Engineer: The target is a DUF3052 domain-containing protein from the Parcubacteria group.

Target sequence: MNKSNLNNLLKKLYCKNQKEIFVFNAPREFLSVLWDIGKIVKVKRTVQGDERINFALVFVRTSKEVEKHAVILEKNSEKGAIVWFAYPKKSSKTYTSELSQEKGWESLNSIGYQIVSLISIDNDWTAMRFKKEQERQ

Starting minibinder: QRITKKLFKKLIIKFLKEKVKGFSSEKRKFLKALVFIIIIEILKAEGIDVSELSEEEFEQMLDFVLGEAIIAYDNGEFDADEIEAYEEEFESLN

In silico complex, binder last:
């Protein structure tokens, strides 16, 4: 990914001054982008023990994957953490998904996360930002 | 300093020998192939000839790619036919 497009993506994600970010379940085609991001900010793909998550980008295709990562966020997310869930666009020719803007997010809603915005990552992926209700004050 | 095709294979083998010695023989074999696949894909996507990398830069890329290969293996996110073809290609390098 060229530097201008990478900088625009990071800006849309509110990835600015974090010491590290967590990116879960990225598709193989996104790994070259993660390599580029890793030159700017430390990228972690897993959370260990009691590590705190201040920024997460989670790639999901199913409600089960949303549930899995909701458990991780409940345990490890900091107050005020930036949380993105990326899911395949309906127009994607590469991926299919159980998820849409309106469907599949019950696991996040049940622990207090609500959608606040969305952006396009690329031709295949939309990312939705979530905040906990108490953080929306 | 600069990486030749012969050095490419040697660096991958050397790097993996230490990093994966705790894994089963089957897992080590698959990880070697997955690392080779993923690193080629990244070099292609970046438009980088491997000869443009220093050994240090290549080792940093290998460290990143190994982490990704472990995730892919543990999640079953690989094509067995692709793995087999790349194993043959990797083993044929001099």
């Amino acid at each position: 990914m060229n530097k201008s497009n990478l900088n625009n993506l990071l800006k849309k994600l509110y990835c600015k001054n974090q010491k590290e970010i967590f990116v879960f379940n990225a598709p193989r085609e996104f790994l070259s982008v993660l390599w580029d991001i890793g030159k700017i900010v430390k990228v972690k793909r897993t959370v260990q023990g009691d590590e705190r998550i201040n920024f997460a980008l989670v790639f999901v295709r199913t409600s089960k994957e949303v549930e899995k990562h909701a458990v991780i966020l409940e345990k490890n997310s900091e107050k005020g953490a930036i949380v993105w869930f990326a899911y395949p666009k309906k127009s994607s020719k590469t991926y299919t998904s159980e998820l849409s803007q309106e469907k599949g997010w019950e696991s996040l809603n049940s622990i207090g996360y609500q959608i606040v915005s969305l952006i396009s990552i690329d031709n295949d992926w939309t990312a939705m930002r979530f905040k906990k209700e108490q953080e929306r004050q | 300093q600069r990486i030749t095709k012969k050095l490419f294979k040697k660096l991958i083998i050397k790097f993996l020998k230490e990093k994966v010695k705790g894994f089963s023989s089957e897992k080590r074999k698959f990880l070697k192939a997955l690392v080779f696949i993923i690193i080629i894909e990244i070099l292609k996507a970046e438009g980088i000839d491997v000869s443009e990398l220093s050994e240090e830069e290549f080792e940093q890329m290998l460290d990143f790619v190994l982490g990704e290969a472990i995730i892919a293996y543990d999640n079953g996110e690989f094509d067995a036919d692709e793995i087999e073809a790349y194993e043959e290609e990797f083993e044929s390098l001099n």

Analyst: All structures and binding outcomes here are computed predictions, not measurements.

Engineer: In the binder's helix 2, I37 grazes target R28. How do you rate I37L?

Analyst: Beneficial, by prediction, so it becomes the best design so far. Leucine also only grazes R28, so the contacts don't explain the gain.

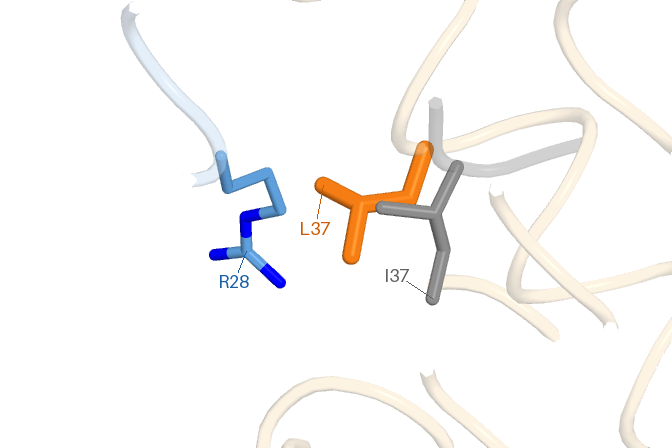
I37L beside target R28, with the old side chain gray, the new one orange and target residues blue. Each close-up shows one of several predicted models, with close polar atoms joined by dashes; the description keeps to bonds found in a majority of the models.

Engineer: F64, in binder helix 3, rests against target L34 and W35. How does F64T compare with the best design so far?

Analyst: It is predicted to do far worse, and no reliable pose emerges. Small, polar threonine probably cannot cover this hydrophobic patch as the ring does.

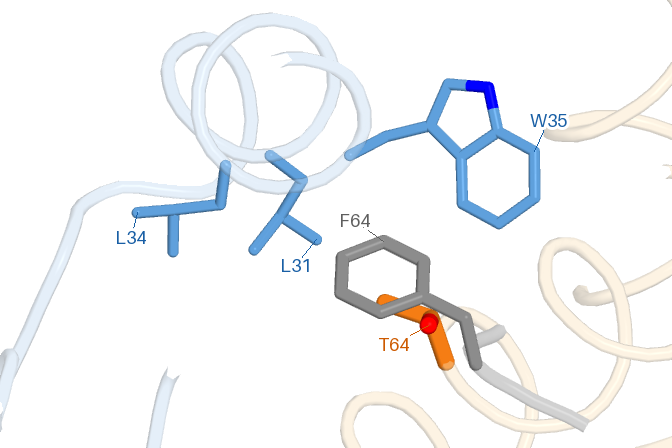
F64T laid onto the earlier pose, with target L31, L34 and W35.

Engineer: On the same helix, M61 lies against target W35. How does M61Q alter the interaction?

Analyst: The predicted interaction is greatly diminished, with no dependable placement of the binder. Glutamine has a similar length, but its polar amide likely suits the tryptophan less than methionine's thioether does.

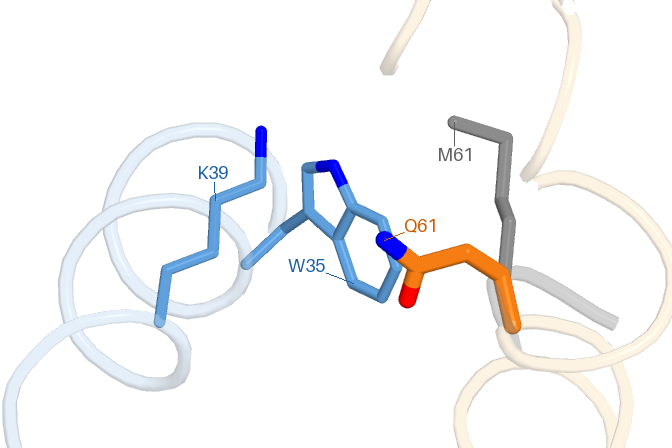
M61Q laid onto the earlier pose, with target W35 and K39.

Engineer: Binder Q60, next door, skims target W35. Is Q60M enhancing, neutral or detrimental?

Analyst: Detrimental to predicted affinity. Methionine makes the same marginal contact, which leaves the loss unexplained.

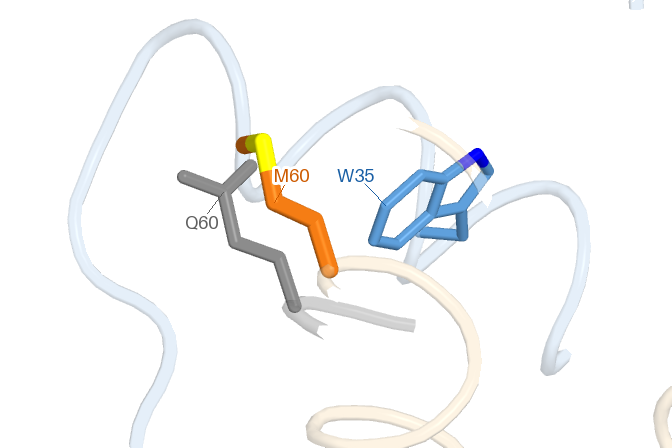
Q60M beside target W35.

Engineer: Back at binder M61, against target W35, is M61F a favourable change?

Analyst: No, it is predicted to be strongly unfavourable. Phenylalanine still meets W35, but binder I38 loses target L31, while binder I42 picks it up and binder E46 hydrogen-bonds to target S32. The rigid ring may shift the interface, so hydrophobicity alone seems insufficient here.

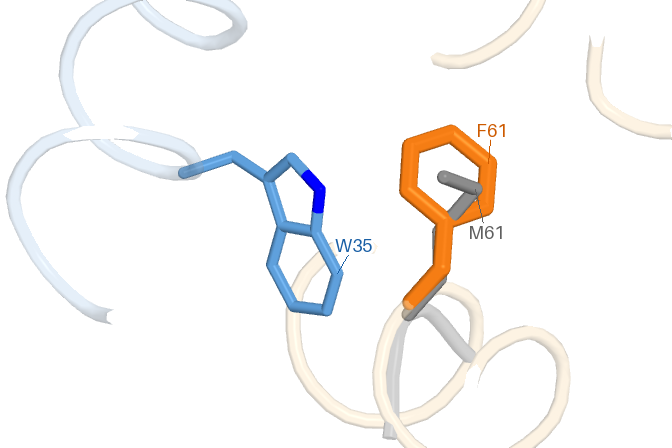
M61F beside target W35.

Engineer: Binder E41, in helix 2, forms a salt bridge with target R28. E68, in helix 3, forms one with target R45 and touches target L31. Do E41F and E68N together improve binding, or are they a liability?

Analyst: A large predicted liability, with no credible pose. Removing both arginines' charge partners is a plausible cause, though the two effects can't be separated.

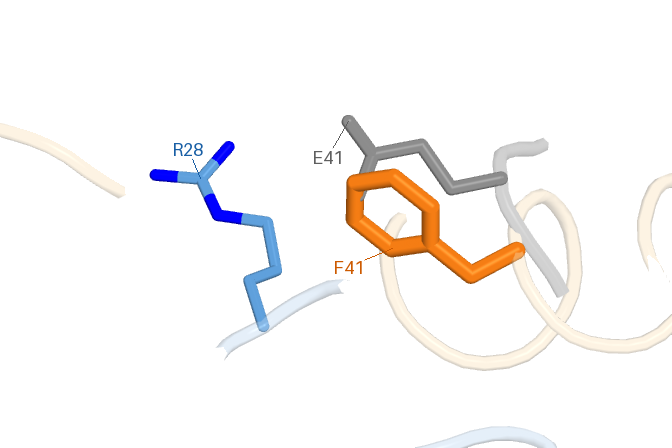
E41F beside target R28.

Engineer: The binder's retained L37 just brushes target R28. How would you rate L37Y?

Analyst: Harmful, the prediction suggests. Tyrosine presses against R28, and binder E77 gains a backbone hydrogen bond to it, but the arginine loses its salt bridges to binder E41 and E82. The new contacts probably don't repay that loss.

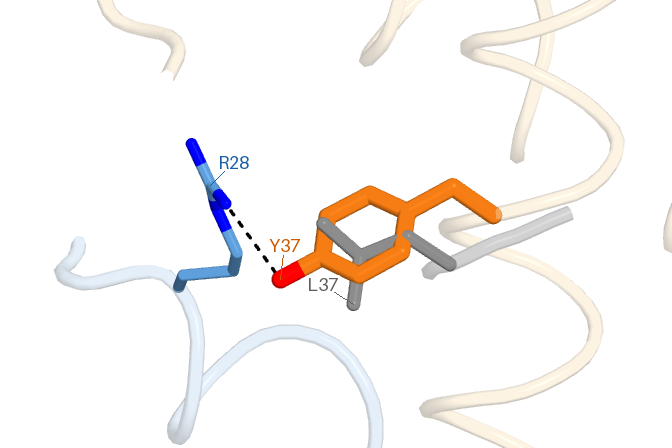
L37Y beside target R28.

Engineer: Binder E41 and E82, the latter in helix 4, both pair with target R28. How does E41S with E82P compare with the best design so far?

Analyst: It is expected to fall far short. Neither new residue keeps a stable target contact. Losing both salt bridges likely hurts, and proline may also disturb helix 4.

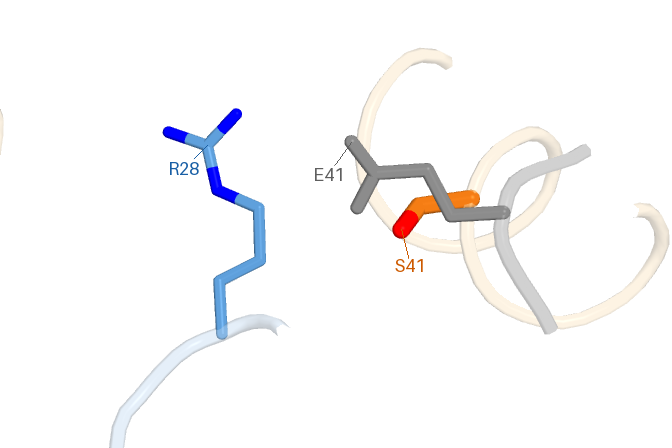
E41S beside target R28.

Engineer: E46, in binder helix 2, sits near target D36, another negative charge. What does E46N do to the interaction?

Analyst: It diminishes the modelled interaction. Asparagine only skims target M1, W35 and D36. Removing the repulsion is apparently not enough to help.

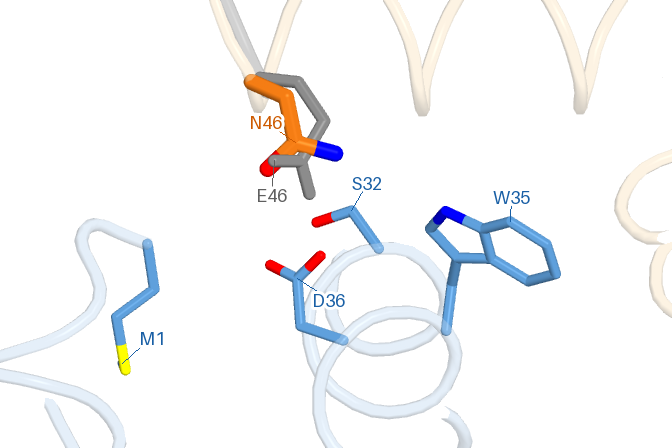
E46N with target M1, S32, W35 and D36.

Engineer: Binder E68 touches target L31 and pairs with target R45. How do you classify E68R?

Analyst: Severely detrimental to computed affinity, and the binder finds no reliable position. Reversing the charge probably turns attraction to R45 into repulsion.

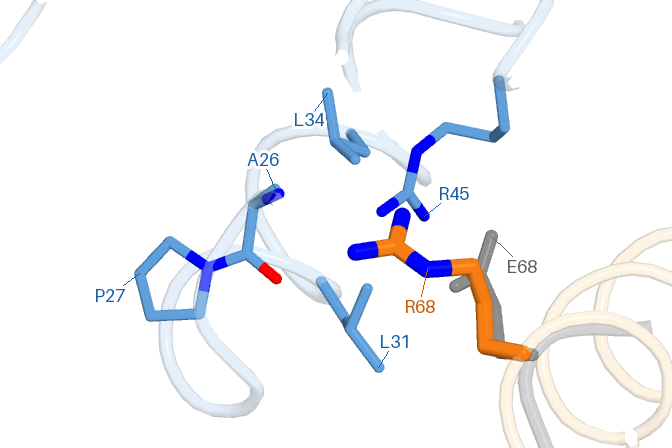
E68R laid onto the earlier pose, with target A26, P27, L31, L34 and R45.

Engineer: Binder E46 lies near target D36, and binder M61 against target W35. Is E46Y with M61L favourable?

Analyst: No, unfavourable in the prediction, so the best design so far still carries only I37L. Tyrosine contacts W35 and hydrogen-bonds to D36, while leucine stays against W35. Branched leucine might fit less well than methionine, but either mutation could be responsible.

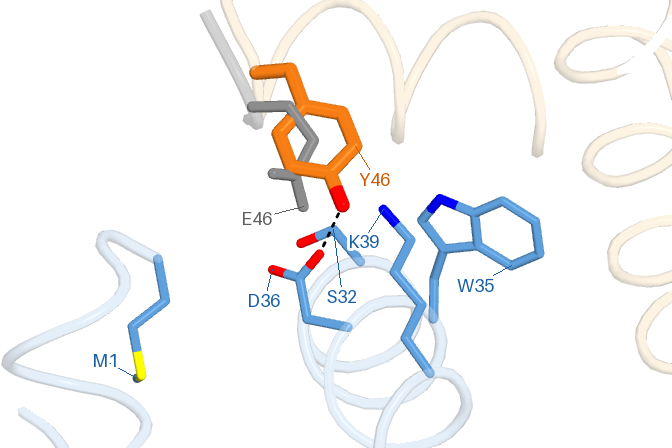
E46Y with target M1, S32, W35, D36 and K39.

Engineer: Take binder E46 again, near target D36, along with I71 in helix 3, which leans on target R45. Is E46H with I71L an improvement or a liability?

Analyst: It improves predicted binding, and both mutations carry forward. Histidine sits against target S32 and D36, hydrogen-bonding to the latter, and leucine keeps the R45 contact. Trading repulsion for a hydrogen bond may help, but tyrosine makes such a bond in a poorer design, and I71L could contribute too.

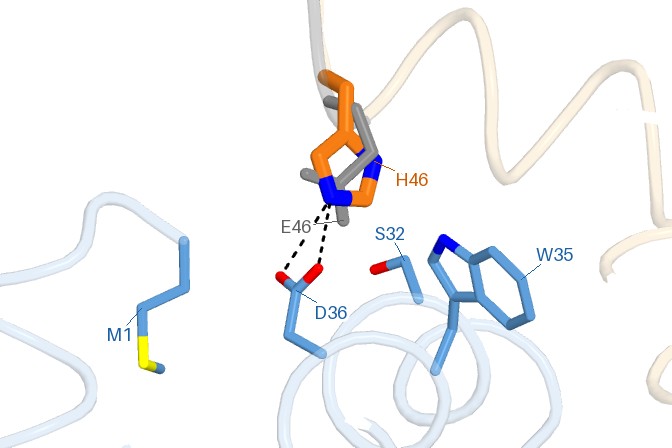
E46H with target M1, S32, W35 and D36.

Engineer: In binder helix 2, I38 contacts target L31, and H46 now meets target S32 and D36. How do you rate I38V with H46S?

Analyst: Very harmful, by prediction. Valine touches target R28 and L31, and binder F64 also reaches L31, but serine holds no lasting contact. Losing histidine's interactions may be the cost, though the smaller valine could share the blame.

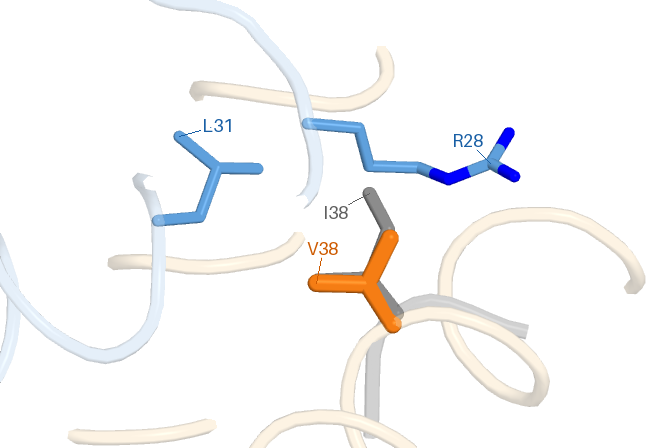
I38V with target R28 and L31.

Engineer: The binder's own L34, in helix 2, has no stable target contact. How does L34E fare against the best design so far?

Analyst: It is predicted to underperform badly. The glutamate forms a salt bridge with target R28, while binder E82 loses its own. The acids may compete, or the leucine may support the binder's fold.

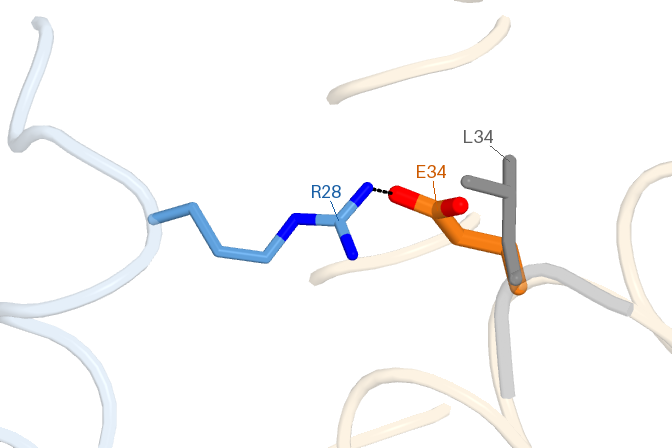
Binder L34E beside target R28.

Engineer: Also in helix 2, I38 rests on target L31 and A45 grazes target S32. How do I38K and A45L alter the interaction?

Analyst: The computed interaction is sharply diminished, with no trustworthy pose. Lysine would put a charge against hydrophobic L31, and leucine may crowd S32; either could account for it.

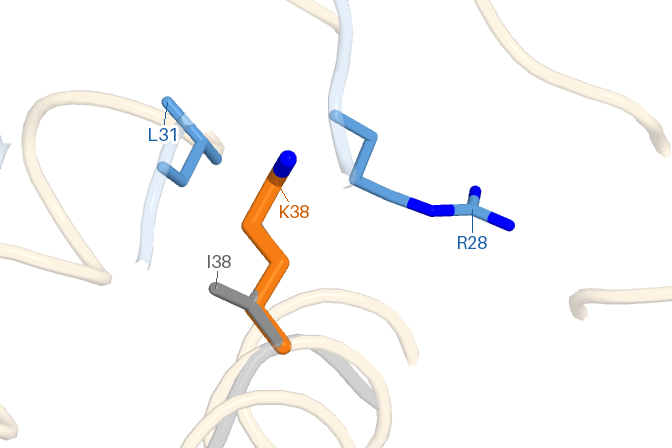
I38K laid onto the earlier pose, with target R28 and L31.

Engineer: In the binder's loops, E77 brushes target N25 and L93 has no persistent target contact. How do you classify E77N with L93M?

Analyst: Enhancing for predicted affinity, so both are kept. Neither new residue engages the target consistently, so the contacts offer no explanation.

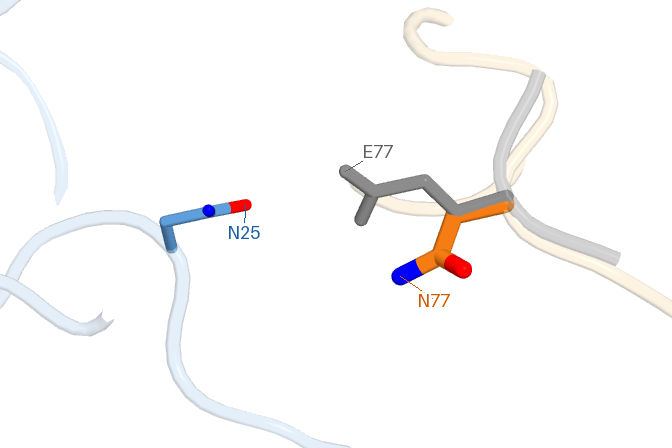
E77N beside target N25.

Engineer: Which design is best overall?

Analyst: The one carrying I37L, E46H, I71L, E77N and L93M. It is predicted to bind far better than the start, and its interface is confidently modelled.

Final sequence: QRITKKLFKKLIIKFLKEKVKGFSSEKRKFLKALVFLIIIEILKAHGIDVSELSEEEFEQMLDFVLGEAILAYDNGNFDADEIEAYEEEFESMN

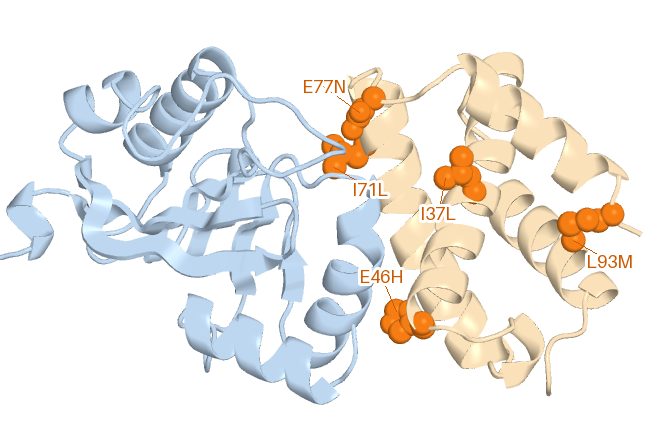
The final complex, with the target pale blue, the binder pale orange and side chains that differ from the start as orange spheres.

Engineer: What does this target want from a binder?

Analyst: The predictions favour a closely fitted hydrophobic centre: binder I38 on target L31, aromatic F64 on target L34 and W35, and flexible M61 on W35.

Around it, they favour acids facing the target's arginines, with binder E41 and E82 paired to R28 and binder E68 to R45. Binder L37 and L71 add nonpolar contact with those same arginines. Binder I42 meets target S32, and H46 hydrogen-bonds to target D36, though histidine's apparent benefit comes only alongside I71L.

On the binder, they argue against polar replacements at 61 or 64, phenylalanine at 61, methionine at 60 and a positive charge at 68. They also disfavour new contacts with target R28 that cost it an existing salt bridge.